Scientist: The target is the N-terminal domain of an ATP synthase F1 delta/epsilon subunit from the Microgenomates group: MDTLQVRIVSPKGEVFKGEATAVSSRNSVGNFDILPQHANFVTLVRSEKIVVRLISGKAVEFKYDLAIVHAGLGKVDIYTDVPEEMTAK

The starting binder is an antibody Fv: VH: QVQLQQSGAELVRPGASVTLSCKASGYSSTFPFLHWVKQTPVHGLEWIGTIVLPIGYPAYNQKFKGKAILTAGKSSSTAYMELRSLTSEDSAVYYCTGPYDDIYYWGQGTLVTVSA VL: DVVMTQTPLSLPVSLGDQASISCRSSQSLLDKNGNNYIHWYLQKPGQSPNLLIYKGKNRASGVPDRFSGSGSGTDFTLKISRVEAEDLGVYFCSQTGSWRFTFGGGTKLEIK

Co-folded model of the target and the binder:
Amino acid sequence: MDTLQVRIVSPKGEVFKGEATAVSSRNSVGNFDILPQHANFVTLVRSEKIVVRLISGKAVEFKYDLAIVHAGLGKVDIYTDVPEEMTAK
Amino acid sequence: QVQLQQSGAELVRPGASVTLSCKASGYSSTFPFLHWVKQTPVHGLEWIGTIVLPIGYPAYNQKFKGKAILTAGKSSSTAYMELRSLTSEDSAVYYCTGPYDDIYYWGQGTLVTVSA
Amino acid sequence: DVVMTQTPLSLPVSLGDQASISCRSSQSLLDKNGNNYIHWYLQKPGQSPNLLIYKGKNRASGVPDRFSGSGSGTDFTLKISRVEAEDLGVYFCSQTGSWRFTFGGGTKLEIK
């Protein structure tokens, strides 16, 4: 069974870590789902729910003012409450 | 063992640029980020900025925007800081620091001396 | 930015004295799990900062038990029960509750 390794990271360190089957949220373009076979990408999530579906089937929800979501290589890293200046140009 | 190893001391002339490096060892492939910190007798310790290593995204203290440019190496184990248009006010010891688990480790520091 | 206010700036002592150093943060550093994201360091001339206390109260490996950290929320204290010559140097606090990394101004522990 293909899974995602999900980490939520802040200046405090790793505030969440777990295996998931999907990560879902919304960016400026619309809703998105990250599945284990996903392409690499980086997106911003602003004040929208981030839903992590665990391998148990349980869904866990997170919400942050500004988060960077990095998907790649079977991993989803989420950097929370980042300052506005922490963006790529 | 987790270590942050910084590049060696620099003696440079005003107006030049210099690039400092900080290499993490003992970190997993999912190492998150590093801060850069300036130390002088006058100002103490000052945060310059932060680089998120896996994606190369920087954030800067506004005081250092334009002075410092933060980048990450392709392996996500090395951070770089370029200091531009050097003046005597840039003479300092520069540190990198970042977390392993919940503990912040510090590099040994890089002395930069700007002298005519 | 979280402002860290550290006092005193200079702390002259005799060997064997107790020393006490304060840091106050402009915002609470306490999280939901009861952790305070403040850390204490000693820096000796020509050296990088050496971690003494992490998360407000936890001694780092190899740090003598004469060092203790206390406080919660916005007010934090580092105490040295019996100052030894090897304890002299500059102490500072830092916080990791924010992406914008900030530091106390430092306290020079020195002999009277």

Where do they meet?

Colleague: All structures and outcomes here come from computation, not from an assay. Numbering is sequential along each chain; H: and L: mark heavy and light chain residues, and target residues have no prefix. CDR-H2 covers strand residues V42, I68, H70 and Y79, plus helical M86. H:F33, H:Y104 and L:Y37 meet the S10–K12 turn. L:W99 reaches from that turn to P83 and M86, and L:R100 forms a salt bridge with E85. This design is our reference until a mutant beats it.

Scientist: Should H:P54V/L:D31G/L:Y37F/L:R100K be avoided?

Colleague: Yes, predicted binding drops. H:V54 in CDR-H2 settles against H70, and L:F37 keeps the tyrosine's K12 contact. But L:G31 gives up a faint touch on K12, and L:K100 only grazes E85. The lost salt bridge may contribute, though no substitution is isolated.

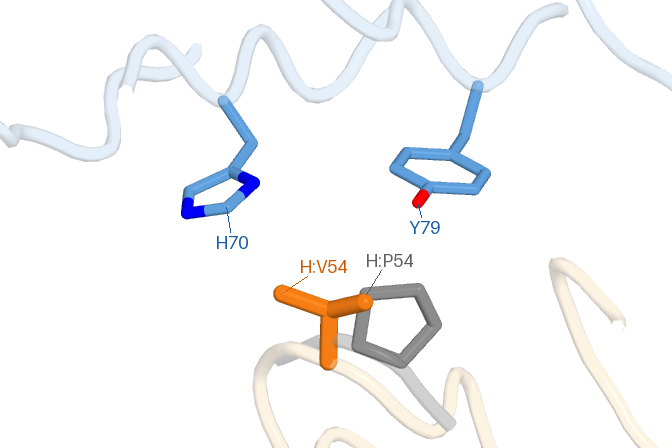
H:P54V near H70 and Y79, with the old side chain gray, the new one orange and target residues blue. The close-ups each come from a single predicted structure, whose polar contacts are dashed; the description keeps to bonds found in a majority of the models.

Scientist: Where does H:P99I/L:W99Y stand relative to the reference?

Colleague: Behind it, as modelled. H:I99 in CDR-H3 reaches K12, and L:Y99 hydrogen-bonds to D81, but the smaller ring loses tryptophan's contacts with Y79, V82, P83 and M86. The binder shifts, and H:T50 and H:V52 also leave M86, which may outweigh the gains.

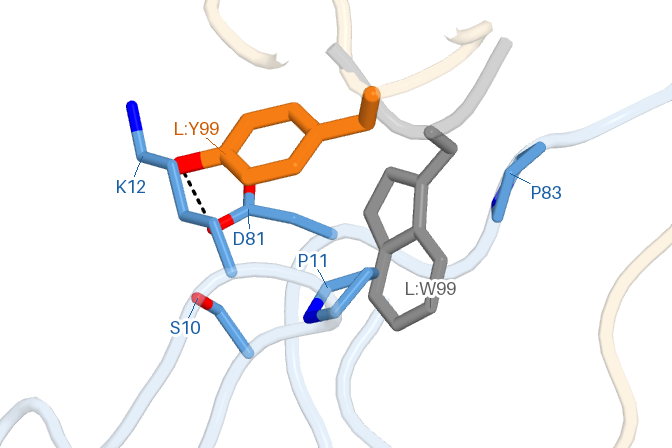
L:W99Y near S10, P11, K12, D81 and P83, with the old binder laid onto the new pose.

Scientist: Does H:A59V/H:D101N bring about stronger binding?

Colleague: No, predicted binding weakens sharply. H:V59 adds P83 to alanine's M86 contact, while H:T50 loses M86. Neither residue at H:101 holds the target. Crowding around M86 is conceivable, but the contacts don't explain so large a drop.

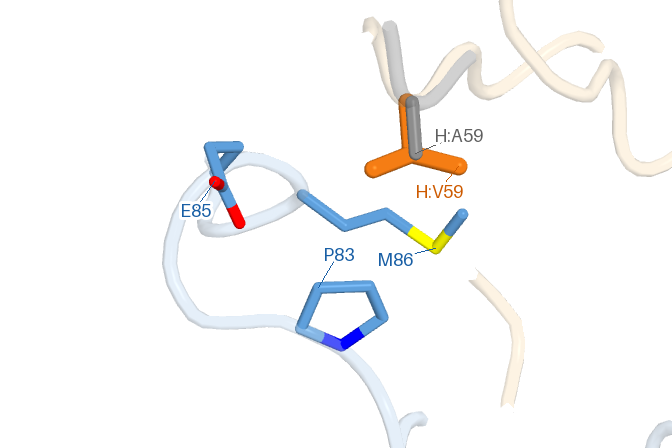
H:A59V beside P83, E85 and M86.

Scientist: If H:Y57L/H:P58A/L:W99Y/L:R100K were built, would it beat the reference?

Colleague: Probably not; it is predicted to fall short. H:L57 keeps M86 but loses the tyrosine's reach to V42 and I68, while H:A58 stays peripheral. L:Y99 rests only on P83, and L:K100 lets go of E85. H:F33 gains Y79 and V82, apparently without making up the loss.

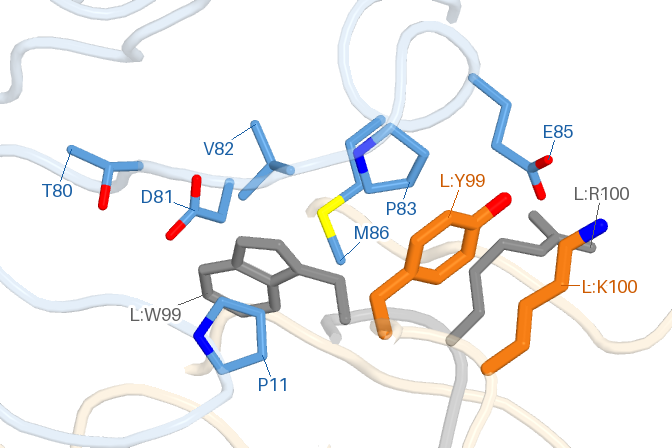
L:W99Y and L:R100K near P11, T80–P83, E85 and M86.

Scientist: Where does H:F33I/L:R100K land?

Colleague: Below the reference in the predictions. This time lysine keeps the E85 salt bridge. In CDR-H1, phenylalanine lies against S10 and P11, whereas isoleucine merely brushes P11, suggesting the turn suits a broad ring. H:D101 also comes near E14, a like charge.

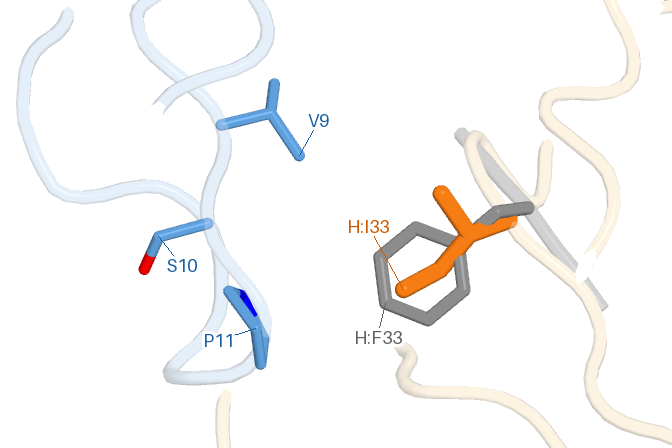
H:F33I beside V9, S10 and P11.

Scientist: How would H:I55W/H:Y57P change engagement with the target?

Colleague: It weakens predicted engagement. H:W55 trades H70 for V42, L44, I68 and K89, and hydrogen-bonds to the M86 backbone. H:P57 keeps M86 and adds A88, but leaves V42 and I68. The new contacts don't explain the decline; proline might strain CDR-H2.

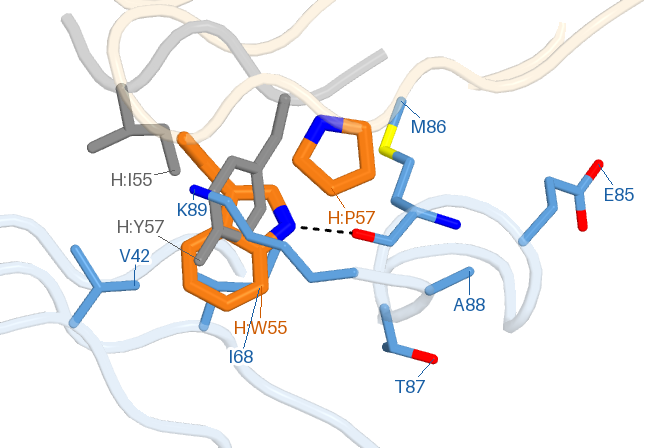
H:I55W and H:Y57P near V42, I68 and E85–K89.

Scientist: Should H:T30E/L:W99Y be avoided?

Colleague: Yes, computed binding drops steeply. H:E30 turns a marginal CDR-H1 contact into a salt bridge with K75. L:Y99 lies against only D81 and P83, without tryptophan's bond to the T80 backbone. An exposed charge pair may repay little of that lost coverage.

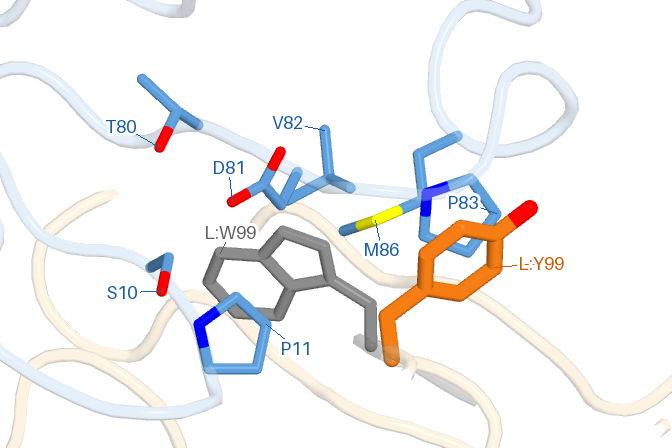
L:W99Y near S10, P11, T80–P83 and M86.

Scientist: Where does H:P54W/H:D101Q/H:Y104L/L:R100H stand?

Colleague: Far behind the reference, by prediction. H:W54 gains packing on H70 and D77, and H:Q101 stays clear of the target. Leucine at H:104 cannot keep the tyrosine's hydrogen bond to the P11 backbone, and the shorter, mostly neutral L:H100 loses the E85 salt bridge. Either loss could matter.

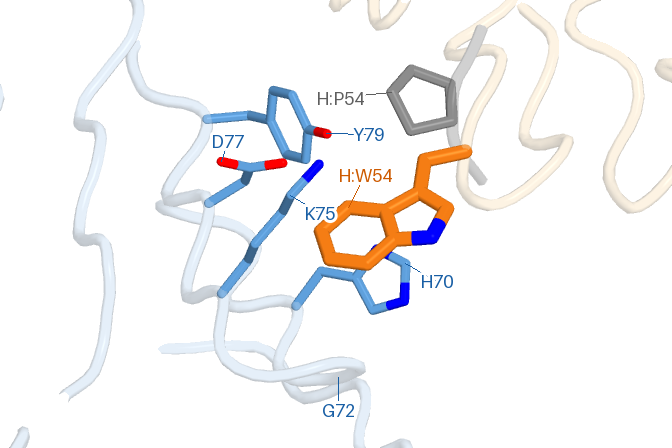
H:P54W near H70, G72, K75, D77 and Y79.

Scientist: Does H:F31Y/L:Y37K bring about stronger binding?

Colleague: No, modelled binding is much weaker. Neither ring at H:31 engages the target. In CDR-L1, L:K37 replaces a ring lying against K12 with a like charge that hardly meets it. Repulsion may explain why the binder moves and H:Y104 loses its P11 bond.

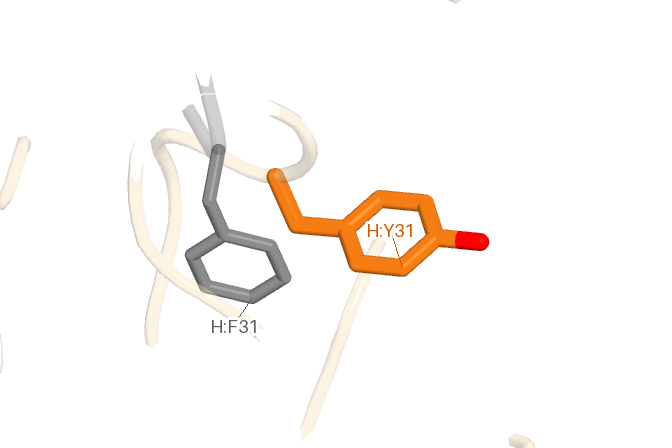
H:F31Y, with no target residue close enough to draw.

Scientist: Would H:A59L/H:Y104F/L:S98L/L:W99Y, if built, beat the reference?

Colleague: Probably not; it is expected to fall far short. The substitutions enlarge residues beside M86 and P11, remove the H:Y104 hydroxyl and shrink the L:W99 ring. No reliable binding arrangement emerges, so there are no new contacts to interpret.

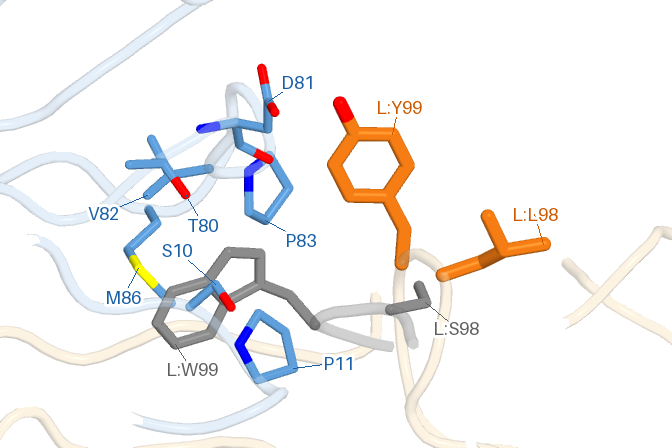
L:W99Y and L:S98L near S10, P11, T80–P83 and M86, with the mutant laid onto the earlier design's pose.

Scientist: Where does H:P32G/H:V52I/L:G97Y/L:W99Y land?

Colleague: Above the reference in the predictions, so all four carry forward. H:G32 gives up proline's V9 contact, H:I52 keeps Y79 and M86, and L:Y97, like glycine, only skims K12. L:Y99 covers just P11 and P83, while H:F33 gains Y79, V82 and M86, all formerly touched by tryptophan. Since L:W99Y also appears in losing mutants, the benefit may lie in its companions or in their combined repacking.

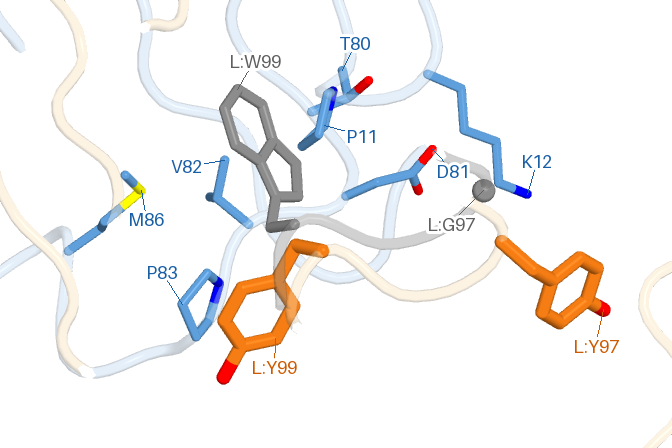
L:W99Y and L:G97Y near P11, K12, T80–P83 and M86.

Scientist: How would H:P58M/H:Y104M change engagement?

Colleague: It leaves predicted engagement about unchanged, so the reference stays. H:58 remains at the fringe of E85 and M86. H:M104 loses the P11 backbone bond, but H:H35 forms one, perhaps compensating.

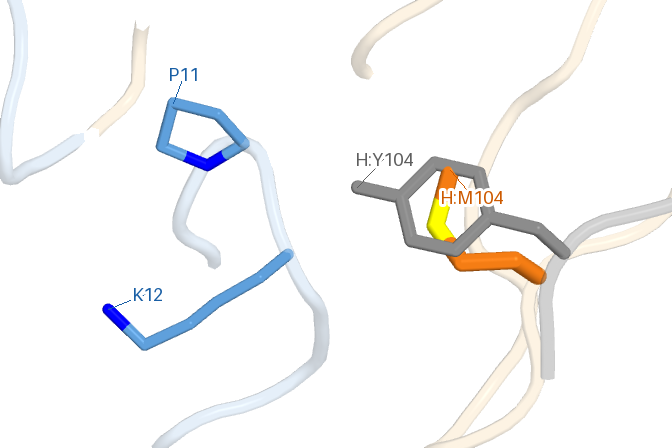
H:Y104M beside P11 and K12.

Scientist: Should H:G32D/L:Y37L be avoided?

Colleague: Not necessarily; it is predicted to be roughly neutral and isn't kept. H:D32 forms a salt bridge with R7 and meets V9 and Y79, while leucine preserves the K12 contact. But H:T30 and H:Y60 lose backbone bonds to R7 and E85, and H:F33 loses M86, so the changes may cancel.

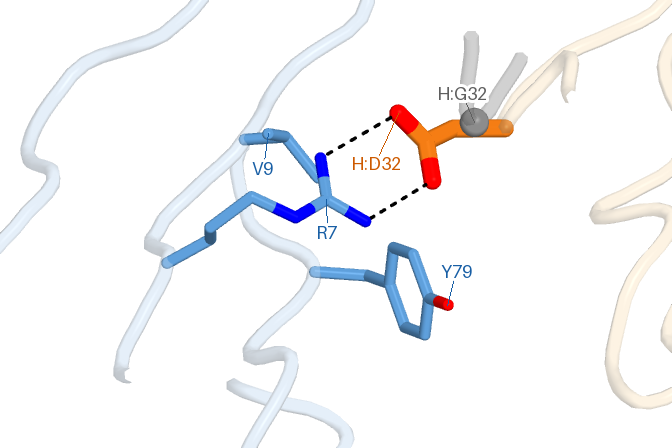
H:G32D near R7, V9 and Y79.

Scientist: Where does H:Y27D/H:F33Y stand?

Colleague: Far behind the reference, as computed. H:27 stays away from the target either way. H:Y33 hydrogen-bonds to the T80 backbone but loses V82 and M86. Its hydroxyl may fit poorly among those nonpolar residues, although H:Y27D could disturb CDR-H1 itself.

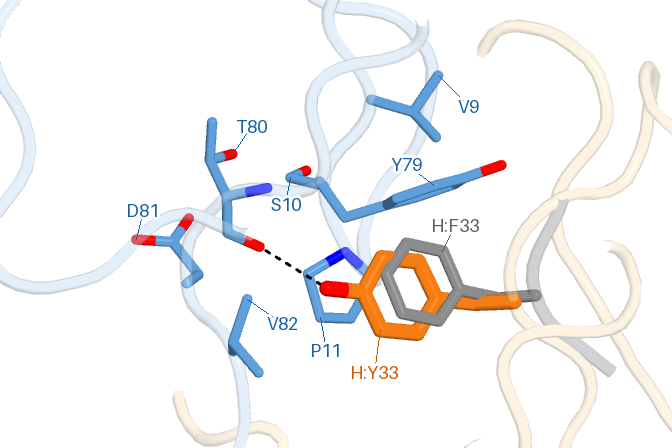
H:F33Y near V9–P11 and Y79–V82.

Scientist: Does H:S29A/H:F33Y/L:Y37V/L:Y97S bring about stronger binding?

Colleague: No, predicted binding weakens greatly. H:Y33 again trades V82 and M86 for the T80 bond. The short L:V37 no longer reaches K12, L:S97 stays marginal there, and H:A29 loses a faint R7 contact. A new salt bridge from H:K65 to E85 doesn't rescue it.

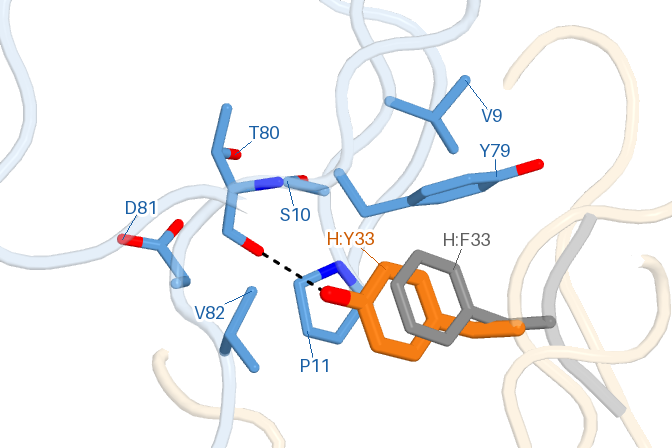
H:F33Y beside V9–P11 and Y79–V82.

Scientist: If H:I55L/L:F101R were built, would it beat the reference?

Colleague: Most likely, yes, going by the prediction, and it becomes the reference. H:L55 keeps isoleucine's contacts with H70 and Y79. In CDR-L3, where phenylalanine made no lasting contact, arginine hydrogen-bonds to the P11 backbone. H:Y104 switches its bond from P11 to the K12 backbone, and L:Y97 settles against K12. A long donor plausibly suits the turn's exposed carbonyls, though leucine may contribute.

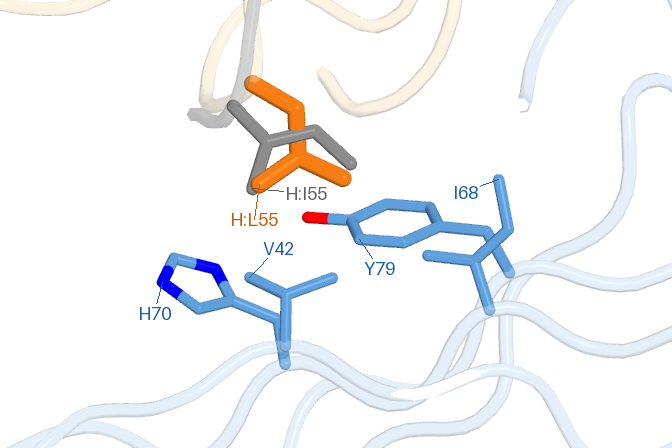
H:I55L near V42, I68, H70 and Y79.

Scientist: Where does H:P99I/H:D101P land?

Colleague: Above the reference as modelled, and both carry forward. H:I99 only skirts P11–G13, where proline rested on G13, and H:Y104 loses its K12 bond. But H:P101 replaces an acid close to E14, lies against that residue and forms a backbone-to-backbone hydrogen bond with it. Relieved repulsion and a stiffer CDR-H3 could explain the gain, though earlier mutants carrying H:D101N or H:D101Q show that removing the charge is no guarantee.

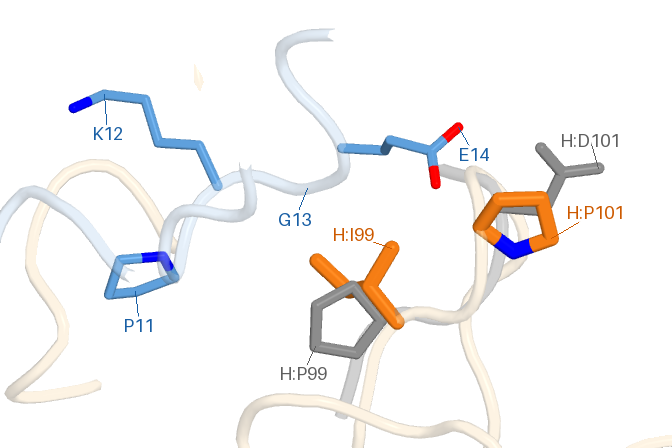
H:P99I and H:D101P along P11–E14.

Scientist: How would H:F33Y/H:P58V/H:Y104D/L:Y37I change engagement?

Colleague: It weakens predicted engagement, so the reference stays. H:Y33 once more gains the T80 bond and loses V82 and M86, a likely cost. H:V58 stays peripheral, H:104 is out of contact before and after, and L:I37 keeps K12. Elsewhere, H:Y57 loses T87 and K89, and L:Y97 loses a backbone bond to K12.

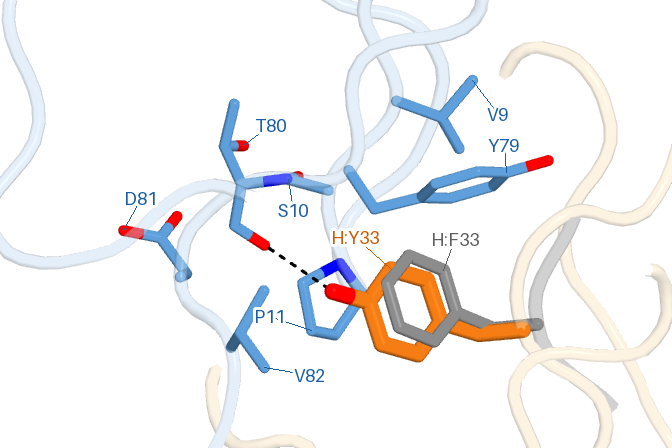
H:F33Y against V9–P11 and Y79–V82.

Scientist: Which design is best overall?

Colleague: The one carrying H:P32G/H:V52I/H:I55L/H:P99I/H:D101P/L:G97Y/L:W99Y/L:F101R, with a confidently modelled interface and far better predicted binding than the start: VH: QVQLQQSGAELVRPGASVTLSCKASGYSSTFGFLHWVKQTPVHGLEWIGTIILPLGYPAYNQKFKGKAILTAGKSSSTAYMELRSLTSEDSAVYYCTGIYPDIYYWGQGTLVTVSA VL: DVVMTQTPLSLPVSLGDQASISCRSSQSLLDKNGNNYIHWYLQKPGQSPNLLIYKGKNRASGVPDRFSGSGSGTDFTLKISRVEAEDLGVYFCSQTYSYRRTFGGGTKLEIK

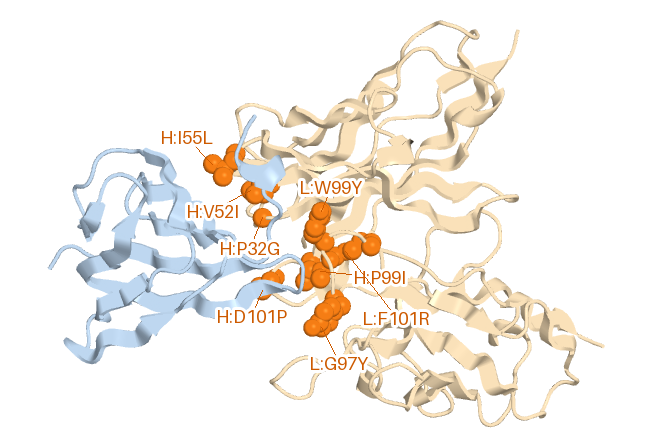
The final complex, with the target pale blue, the binder pale orange and side chains that differ from the start as orange spheres.

Scientist: What does this target want from a binder?

Colleague: The predictions favor nonpolar cover over V9, P11, Y79, V82 and M86, centered on phenylalanine at H:33. Around it, H:T50, H:I52 and a small H:A59 enclose M86, aliphatic H:L55 meets H70 and Y79, and aromatic H:Y57 spans I68 to K89. L:Y99 covers P11 and P83, though it succeeds only alongside its three companion substitutions.

Along P11–E14, they favor backbone hydrogen bonds, from arginine at L:101, the main chain of L:Y97 and proline at H:101, with a sizeable uncharged residue at L:37 against K12.

They disfavor like charges beside K12 or E14, and every mutant that replaces H:F33, H:Y57, H:A59 or L:R100 falls behind. Because substitutions always come in groups, these preferences are inferences. Mutants adding a salt bridge to R7, K75 or E85 bring no predicted gain, so an added bond is best weighed against the packing that is lost with it.